Editing an antibody Fv against Late endosomal/lysosomal adaptor and MAPK and MTOR activator 5

The target was Late endosomal/lysosomal adaptor and MAPK and MTOR activator 5, from Filarioidea.

Target sequence: MESQLEKLADEMVTKEQVKGVLCADESGLNVCSRGTLSNAAGDAAVNLLKLASNLEPSLPMSSIVIELTGIDGSALYMTKEGALTTAVHRIDRKSRDFD

Starting Fv, numbered sequentially along each chain: VH: QVQLVQSGAEVKKPGSSVKVSCKASGGTFSKYVINWVRQAPGQGLEWMGGILPIDDTTNYAQKFQGRVTITADKSTSTAYMELSSLRSEDTAVYYCARHLSKSPGFAGTIGVWGQGTTVTVSS VL: QSVLTQPPSASGTPGQRVTISCSGSSSIIVFFDVNWYQQLPGTAPKLLIYDNDERLSGVPDRFSGSKSGTSASLAISGLQSEDEADYYCAAFDFFRRASVFGGGIKLTVL

Predicted starting complex, target first:
């Protein structure tokens, strides 16, 4: 049976603006992924958020968002809430171009 | 053109239940999520839950989990919301609202609204 | 307290441009698109803007939406008296797996 999280990820990638979705557990293990984000990205996202929390230890982890902006106008957003690290690759503006 | 027509106003005592209906016409019913949203007097909009009728999948706001039951009857194109153990703070207008587009889940845009059903809970 | 935060009120005079803001966490504003609803007194809400900046058919082009970072905005140019209403932002919350509405903002046209 497909998990609720996988169903949500499938729903998200039906939007043209959403290019990829990834969820990882605290160890960086991929819980689900769709589109442009691969299984390997989970460990990277968890580690980036851990490093970011060290830059400003007074911030709660749930208040930290990492945004990586691509020169193609897309962005990768990463955040953690509870035990789940989530990354979403999207284009902030709608585009008529298909990639 | 899709229209959502809701059942009439209700006056209820604390501790009872209310069941509001929402009949859809003018479009396909089964593949669109029907949401339930309430609004207490002078307050904002509060999402309660929704149903995707084709497979009866439901999604409830945590605040209402255990008190709300949302169902759908595909043969009549009608959704229902039942709220149990009513309290005075459940006095509100209850709206059904359909997603704008067909969607595999609950993250879609709420687009078409019913006229609302006033539920008054008083002793 | 709503997980989508809006100021409680705003005002403007006819012909002015007003901007109504909405902010929230990344799991709402950053991951999902924002929709905007108008509610005239005594009526059901009406969808104005979906997917951050798409006007629903029949909505005047003086209404526009945008999103930047953890904030979304509804702008109304050429303000008219019939624009006096409550305005709500809405989006889906990834971690709660729930739709959420902002607290609403009462726009008064002076």
């Amino acid at each position: 049976m497909e998990s609720q999280l996988e169903k949500l990820a499938d729903e998200m990638v039906t939007k043209e603006q959403v290019k990829g979705v990834l969820c990882a557990d605290e160890s960086g293990l991929n819980v689900c992924s769709r589109g442009t984000l691969s299984n390997a990205a989970g460990d990277a996202a968890v580690n980036l958020l851990k490093l970011a929390s060290n830059l400003e230890p007074s911030l709660p982890m749930s208040s930290i968002v990492i945004e990586l902006t691509g020169i193609d106008g897309s962005a990768l957003y990463m955040t953690k809430e509870g035990a789940l690290t989530t990354a979403v690759h999207r284009i902030d503006r709608k585009s008529r171009d298909f990639d | 053109q899709v229209q959502l027509v809701q059942s009439g106003a209700e006056v209820k005592k604390p501790g009872s239940s209310v069941k509001v209906s929402c009949k859809a016409s003018g479009g396909t019913f089964s593949k669109y999520v029907i949401n339930w949203v309430r609004q207490a007097p002078g307050q904002g909009l509060e999402w309660m839950g929704g149903i995707l009728p084709i497979d009866d999948t439901t999604n409830y706001a945590q605040k209402f989990q255990g008190r709300v039951t949302i169902t759908a009857d595909k043969s009549t194109s009608t959704a229902y919301m039942e709220l149990s153990s009513l309290r005075s703070e459940d006095t509100a207008v209850y709206y059904c609202a359909r997603h704008l587009s067909k969607s595999p889940g609950f993250a879609g845009t709420i687009g078409v609204w019913g006229q609302g059903t006033t539920v008054t809970v008083s002793s | 307290q709503s997980v989508l935060t809006q100021p409680p009120s705003a005002s403007g005079t006819p012909g002015q441009r007003v901007t109504i803001s909405c902010s929230g966490s990344s799991s709402i504003i950053v991951f999902f698109d924002v929709n905007w609803y108008q509610q005239l007194p005594g009526t059901a809400p009406k969808l104005l803007i979906y997917d951050n900046d798409e006007r629903l058919s029949g909505v005047p082009d003086r209404f526009s939406g945008s999103k930047s970072g953890t904030s979304a905005s509804l702008a109304i140019s050429g303000l008219q008296s019939e624009d006096e209403a409550d305005y709500y932002c809405a989006a889906f919350d990834f971690f709660r797996r729930a739709s959420v509405f902002g607290g609403g903002i009462k726009l008064t046209v002076l």

None of these binders was made or assayed; all structures and binding effects are computed predictions.

The starting design was the reference for step 1, heavy F106->L. The phenylalanine hydrogen-bonded through its backbone to target E11. The edit produced a loss in predicted binding and was dropped. The variant could not be placed reliably on the target, leaving the cause unclear.

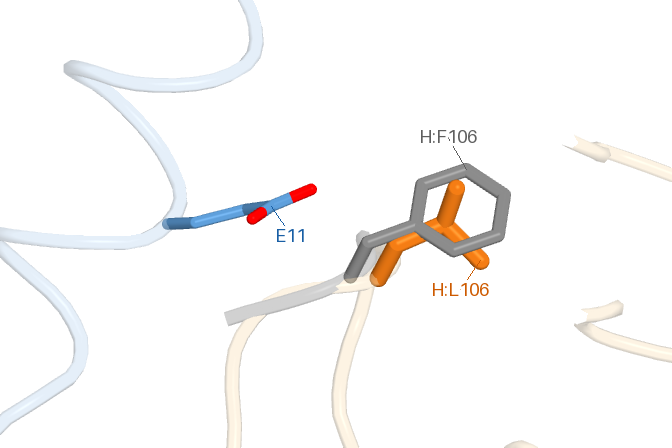
Heavy F106->L beside target E11, with the old side chain gray, the new one orange and target residues blue. Dashes in these pictures mark polar contacts in a single prediction; the text follows the consensus of the predictions, so the two can differ.

Step 2 combined heavy V33->A and light I28->N, at positions with no consistent target contact. With both in place, the binder was predicted to bind better and became the reference. Neither new residue made a steady contact, so the interface did not explain the gain, and neither edit could be credited alone.

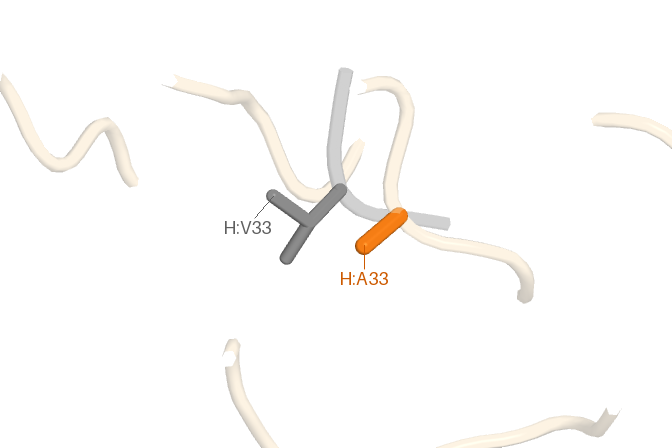
Heavy V33->A, with no target residue near enough to draw.

Step 3 examined light F32->L, where the ring lay against target L8 and M12. The prediction was enhanced binding, and the edit joined the reference. In a shifted pose, leucine touched target M12 and K15, light D51 hydrogen-bonded to target Q17, and light K67 no longer sat near the like-charged target R90. The smaller side chain may have allowed a better overall fit, although some packing was lost and light D33 approached the like-charged target D92.

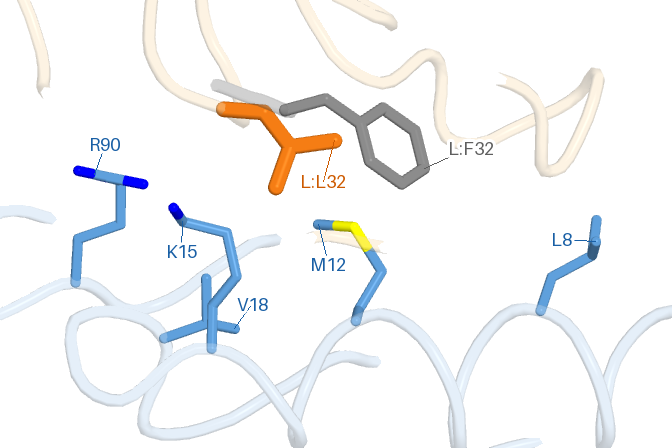
Light F32->L among target L8, M12, K15, V18 and R90.

Step 4 paired light E54->M with light F95->D. The glutamate grazed target K94, and the phenylalanine rested on target L84. Against the reference, the pair lost heavily on predicted binding and was discarded. No dependable pose emerged. Placing a carboxylate near hydrophobic target L84 and acidic target E81 was a plausible cost, but the edits were not separated.

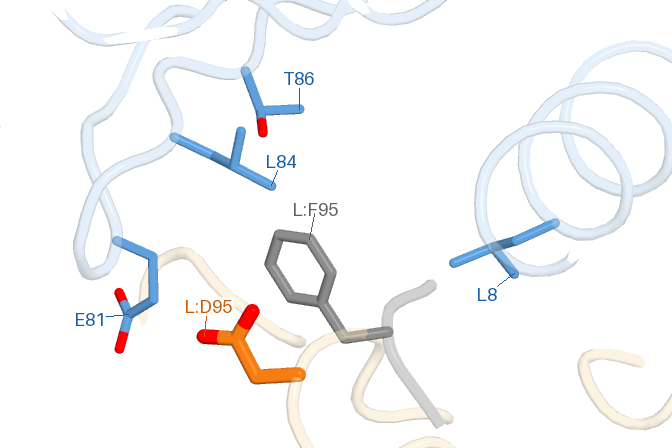
Light F95->D near target L8, E81, L84 and T86.

In step 5, heavy A107->P replaced an alanine that touched target K15 and made a backbone hydrogen bond to target E11. The edit destabilized the modelled complex and was not kept. Proline touched both residues but lacked the bond, probably because it has no backbone NH to donate.

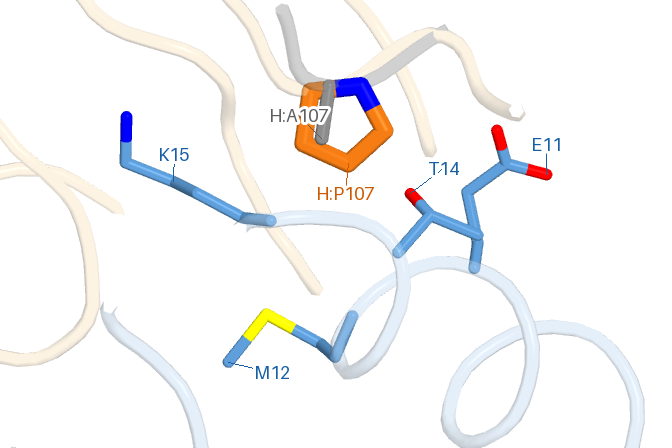
Heavy A107->P beside target E11, M12, T14 and K15.

Step 6, heavy Y32->H, changed a tyrosine with no lasting target contact. It was a predicted winner for binding and entered the reference. Histidine hydrogen-bonded to the backbone of target F98, and light D33 no longer lay close to target D92. The new bond may have helped secure the target's C-terminal tail.

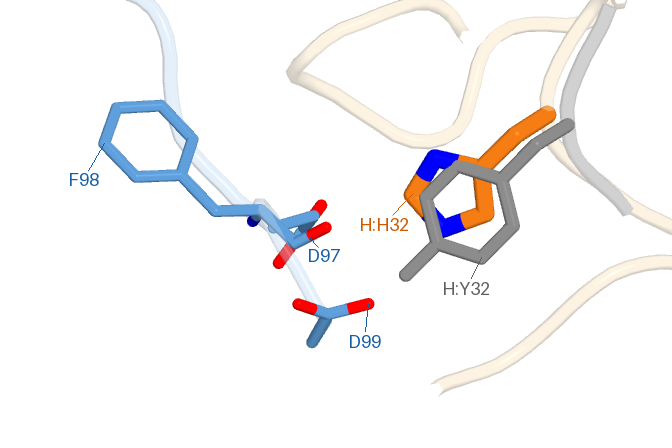
Heavy Y32->H beside target D97, F98 and D99.

Step 7 was light F94->I, at a ring that contacted target L8, M12, V21, C23 and T86. Introduced into the reference, it produced a large loss in predicted binding and was rejected. Isoleucine retained only target L8 and M12, and light R97 stopped packing against target E11. The shorter, branched side chain apparently could not reach past the target's helix to its strands.

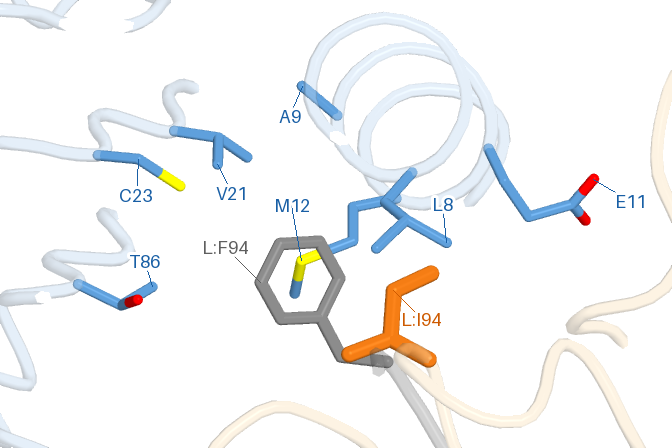
Light F94->I among target L8, M12, V21, C23 and T86.

Step 8, heavy P104->K, replaced a proline resting on target T14. With lysine in place, the binder was expected to bind far worse, and the reference stood. Lysine only brushed target T14, while heavy R98 lost its salt bridge to target D99, and heavy L100 and light Y50 lost target F98. Proline's rigidity may have shaped the loop to engage helix and tail together.

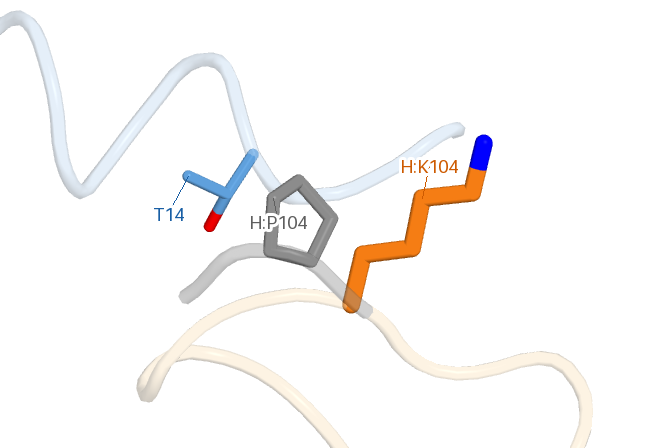
Heavy P104->K beside target T14.

Step 9 examined light F94->V, again at the ring spanning the target's helix and strands. The prediction was reduced binding, so phenylalanine stayed. Like isoleucine, valine reached only target L8 and M12, again suggesting insufficient reach. New contacts elsewhere, including a hydrogen bond from light S26 to target T79, may have made this loss milder.

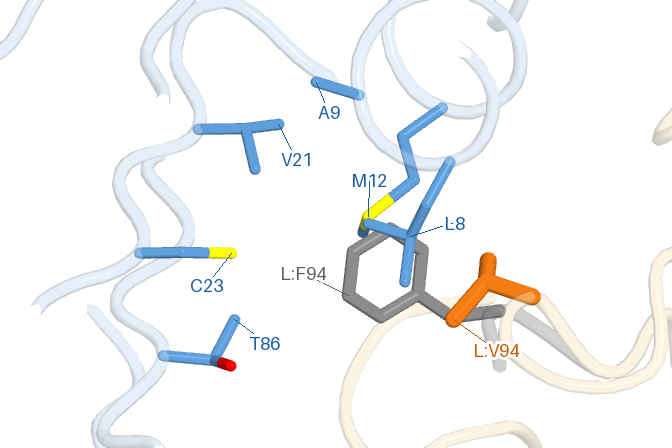
Light F94->V among target L8, M12, V21, C23 and T86.

Step 10, heavy A107->K, revisited the alanine that bonded to target E11 and touched target K15. Against the reference, it lost badly on predicted binding and was dropped, with no trustworthy pose to inspect. A long, positive side chain may have crowded the site or repelled target K15.

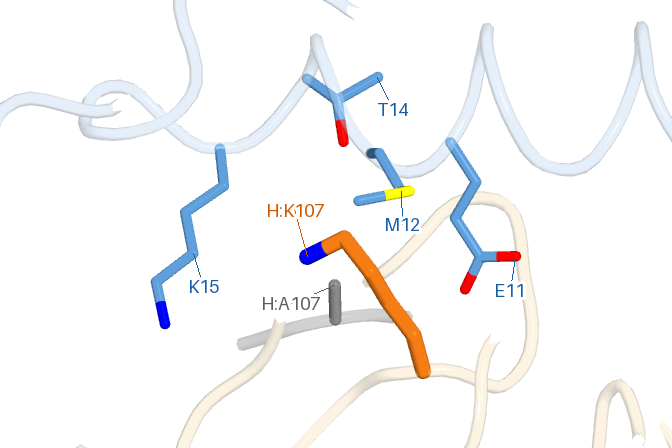
Heavy A107->K near target E11, M12, T14 and K15.

In step 11, heavy F106->Y altered a residue that now both packed against target E11 and bonded to it through the backbone. The edit greatly destabilized the modelled complex and was rejected. Tyrosine kept the bond but not the packing, and in the shifted pose heavy R98 and L100 lost their tail contacts. The added hydroxyl seemed poorly accommodated.

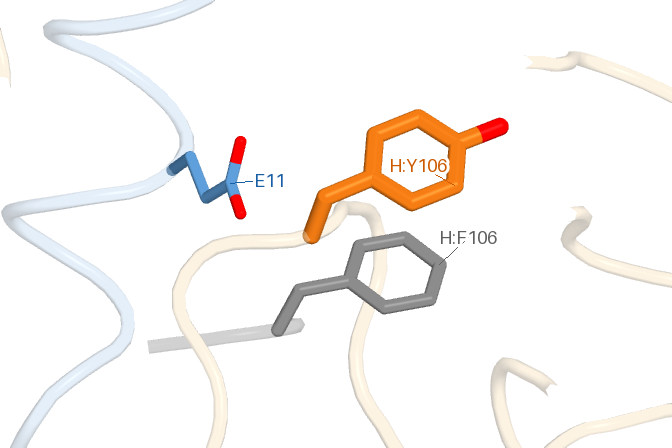
Heavy F106->Y beside target E11.

Step 12 combined heavy R98->N and heavy G105->L. The arginine formed a salt bridge with target D99, and the glycine skimmed target E11 and T14. The pair was a predicted loser for binding and was set aside. Asparagine made no steady contact, while the leucine backbone bonded to target E11 in a shifted pose. Either the missing salt bridge or a reshaped loop could have been responsible.

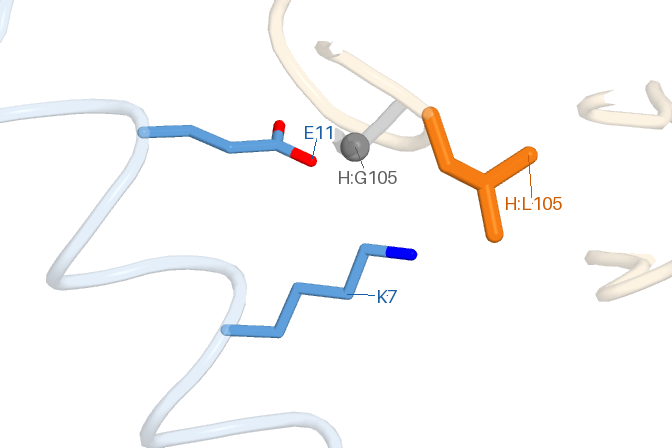
Heavy G105->L near target K7 and E11, with the old binder laid onto the new pose.

Step 13 joined heavy L100->R with light S26->D, whose original residues touched target F98 and T79, respectively. Together they produced a large loss in predicted binding and were discarded. The pose moved, arginine found no stable partner, and aspartate lay against target V65. Both edits put charge where uncharged residues had packed, a likely penalty that could not be divided between them.

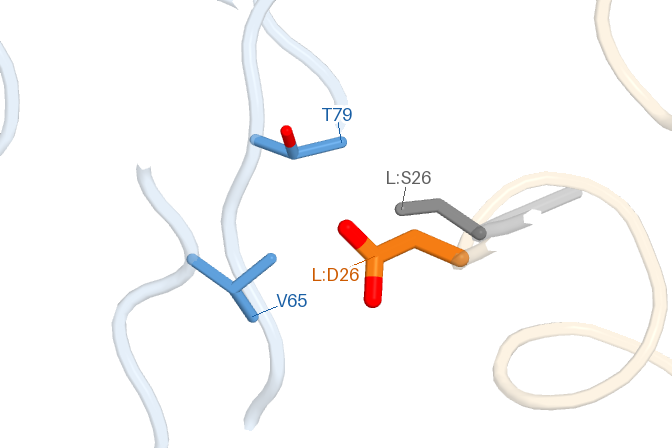
Light S26->D beside target V65 and T79.

Step 14 was light F31->E. The ring covered target Y77, T79, T86 and V88, and its backbone hydrogen-bonded to target R90. With glutamate there, the binder was predicted to bind far worse, and the edit was dropped. No reliable pose was found, but a carboxylate would probably suit this uncharged strand surface poorly.

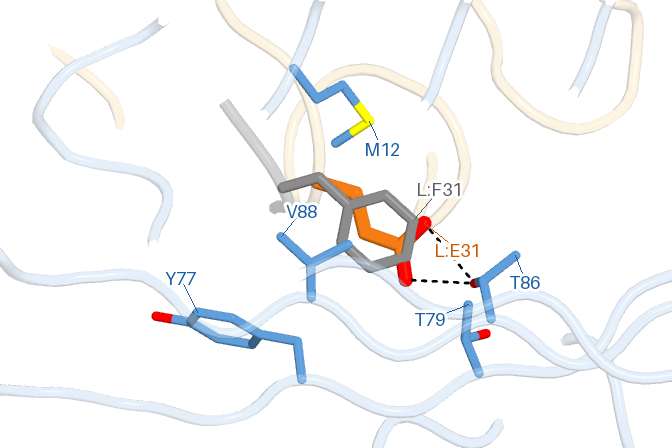
Light F31->E near target M12, Y77, T79, T86 and V88.

Step 15 examined heavy G27->E, at a glycine in glancing contact with target D99. The prediction was sharply reduced binding, so glycine stayed. Glutamate made no consistent contact, and the shifted binder lost heavy-chain contacts with target T14, F98 and D99. Repulsion from the acidic tail or the loss of glycine's flexibility could explain this.

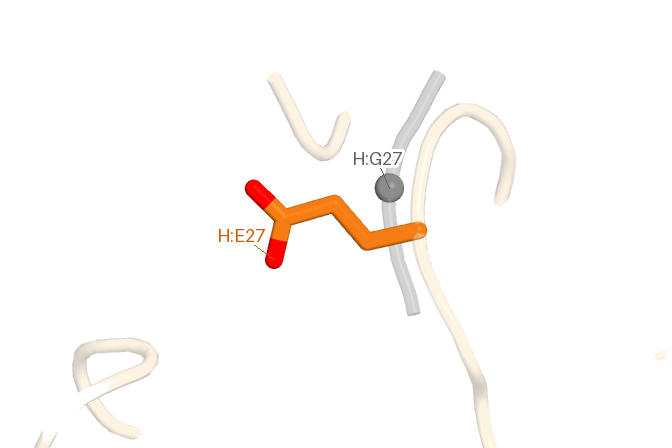
Heavy G27->E, with the old binder laid onto the new pose and no target residue near enough to draw.

Step 16, heavy F106->K, returned to the ring against target E11. It lost to the reference by a wide margin on predicted binding and was rejected. Despite a charge complementary to that glutamate, it gave no convincing pose. With leucine and tyrosine also disfavored, the position seemed to need a nonpolar aromatic ring.

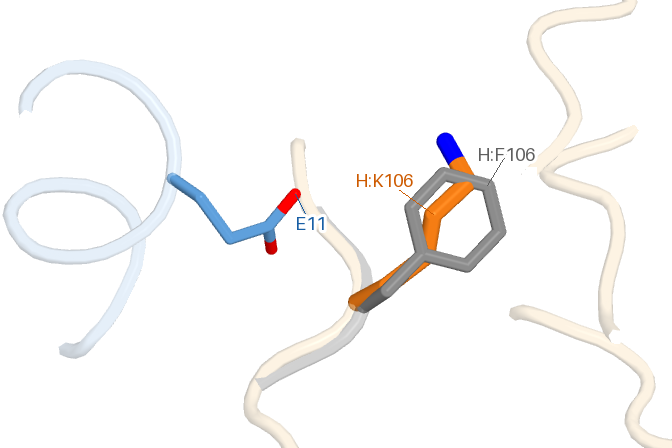
Heavy F106->K beside target E11, with the variant laid onto the earlier design's pose.

In step 17, light F31->W enlarged the ring lying on target Y77, T79, T86 and V88. The edit strongly destabilized the modelled complex and was not kept. Tryptophan preserved the backbone bond to target R90 but lost target Y77, and light F94 lost target C23 and T86. The extra bulk probably disturbed neighboring packing.

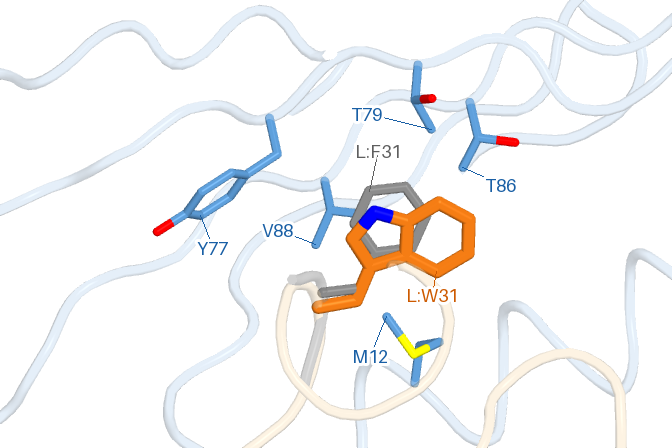
Light F31->W among target M12, Y77, T79, T86 and V88.

The best design was the reference from step 6, carrying heavy Y32->H, heavy V33->A, light I28->N and light F32->L. It was predicted to bind far better than the start, with a confidently modelled interface.

Final Fv: VH: QVQLVQSGAEVKKPGSSVKVSCKASGGTFSKHAINWVRQAPGQGLEWMGGILPIDDTTNYAQKFQGRVTITADKSTSTAYMELSSLRSEDTAVYYCARHLSKSPGFAGTIGVWGQGTTVTVSS VL: QSVLTQPPSASGTPGQRVTISCSGSSSNIVFLDVNWYQQLPGTAPKLLIYDNDERLSGVPDRFSGSKSGTSASLAISGLQSEDEADYYCAAFDFFRRASVFGGGIKLTVL

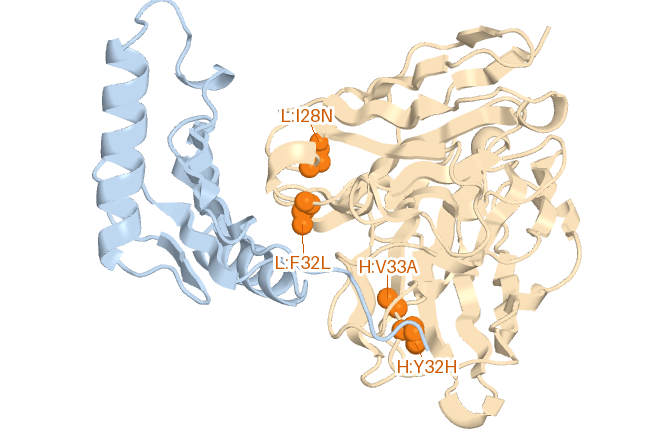
The final complex, with the target pale blue, the binder pale orange and the changed side chains as orange spheres.

Against this target, the predictions favored phenylalanine at light 31 to cover the target's strands and at light 94 to span helix and strands. Phenylalanine at light 95 also rested on a strand, though it was only changed in a pair. Light 32 did better as the smaller leucine, next to the salt bridges from light D33 to target K15 and R90.

On the heavy chain, the predictions favored proline at 104, phenylalanine at 106 and alanine at 107, the latter two offering backbone hydrogen bonds to target E11. The target's tail was held by a hydrogen-bonding histidine at heavy 32, a positive arginine at heavy 98 and a hydrophobic leucine at heavy 100. The predictions argued against adding charge at packing positions, placing an acid at heavy 27, removing the backbone NH at heavy 107, and shrinking or enlarging the well-fitted rings.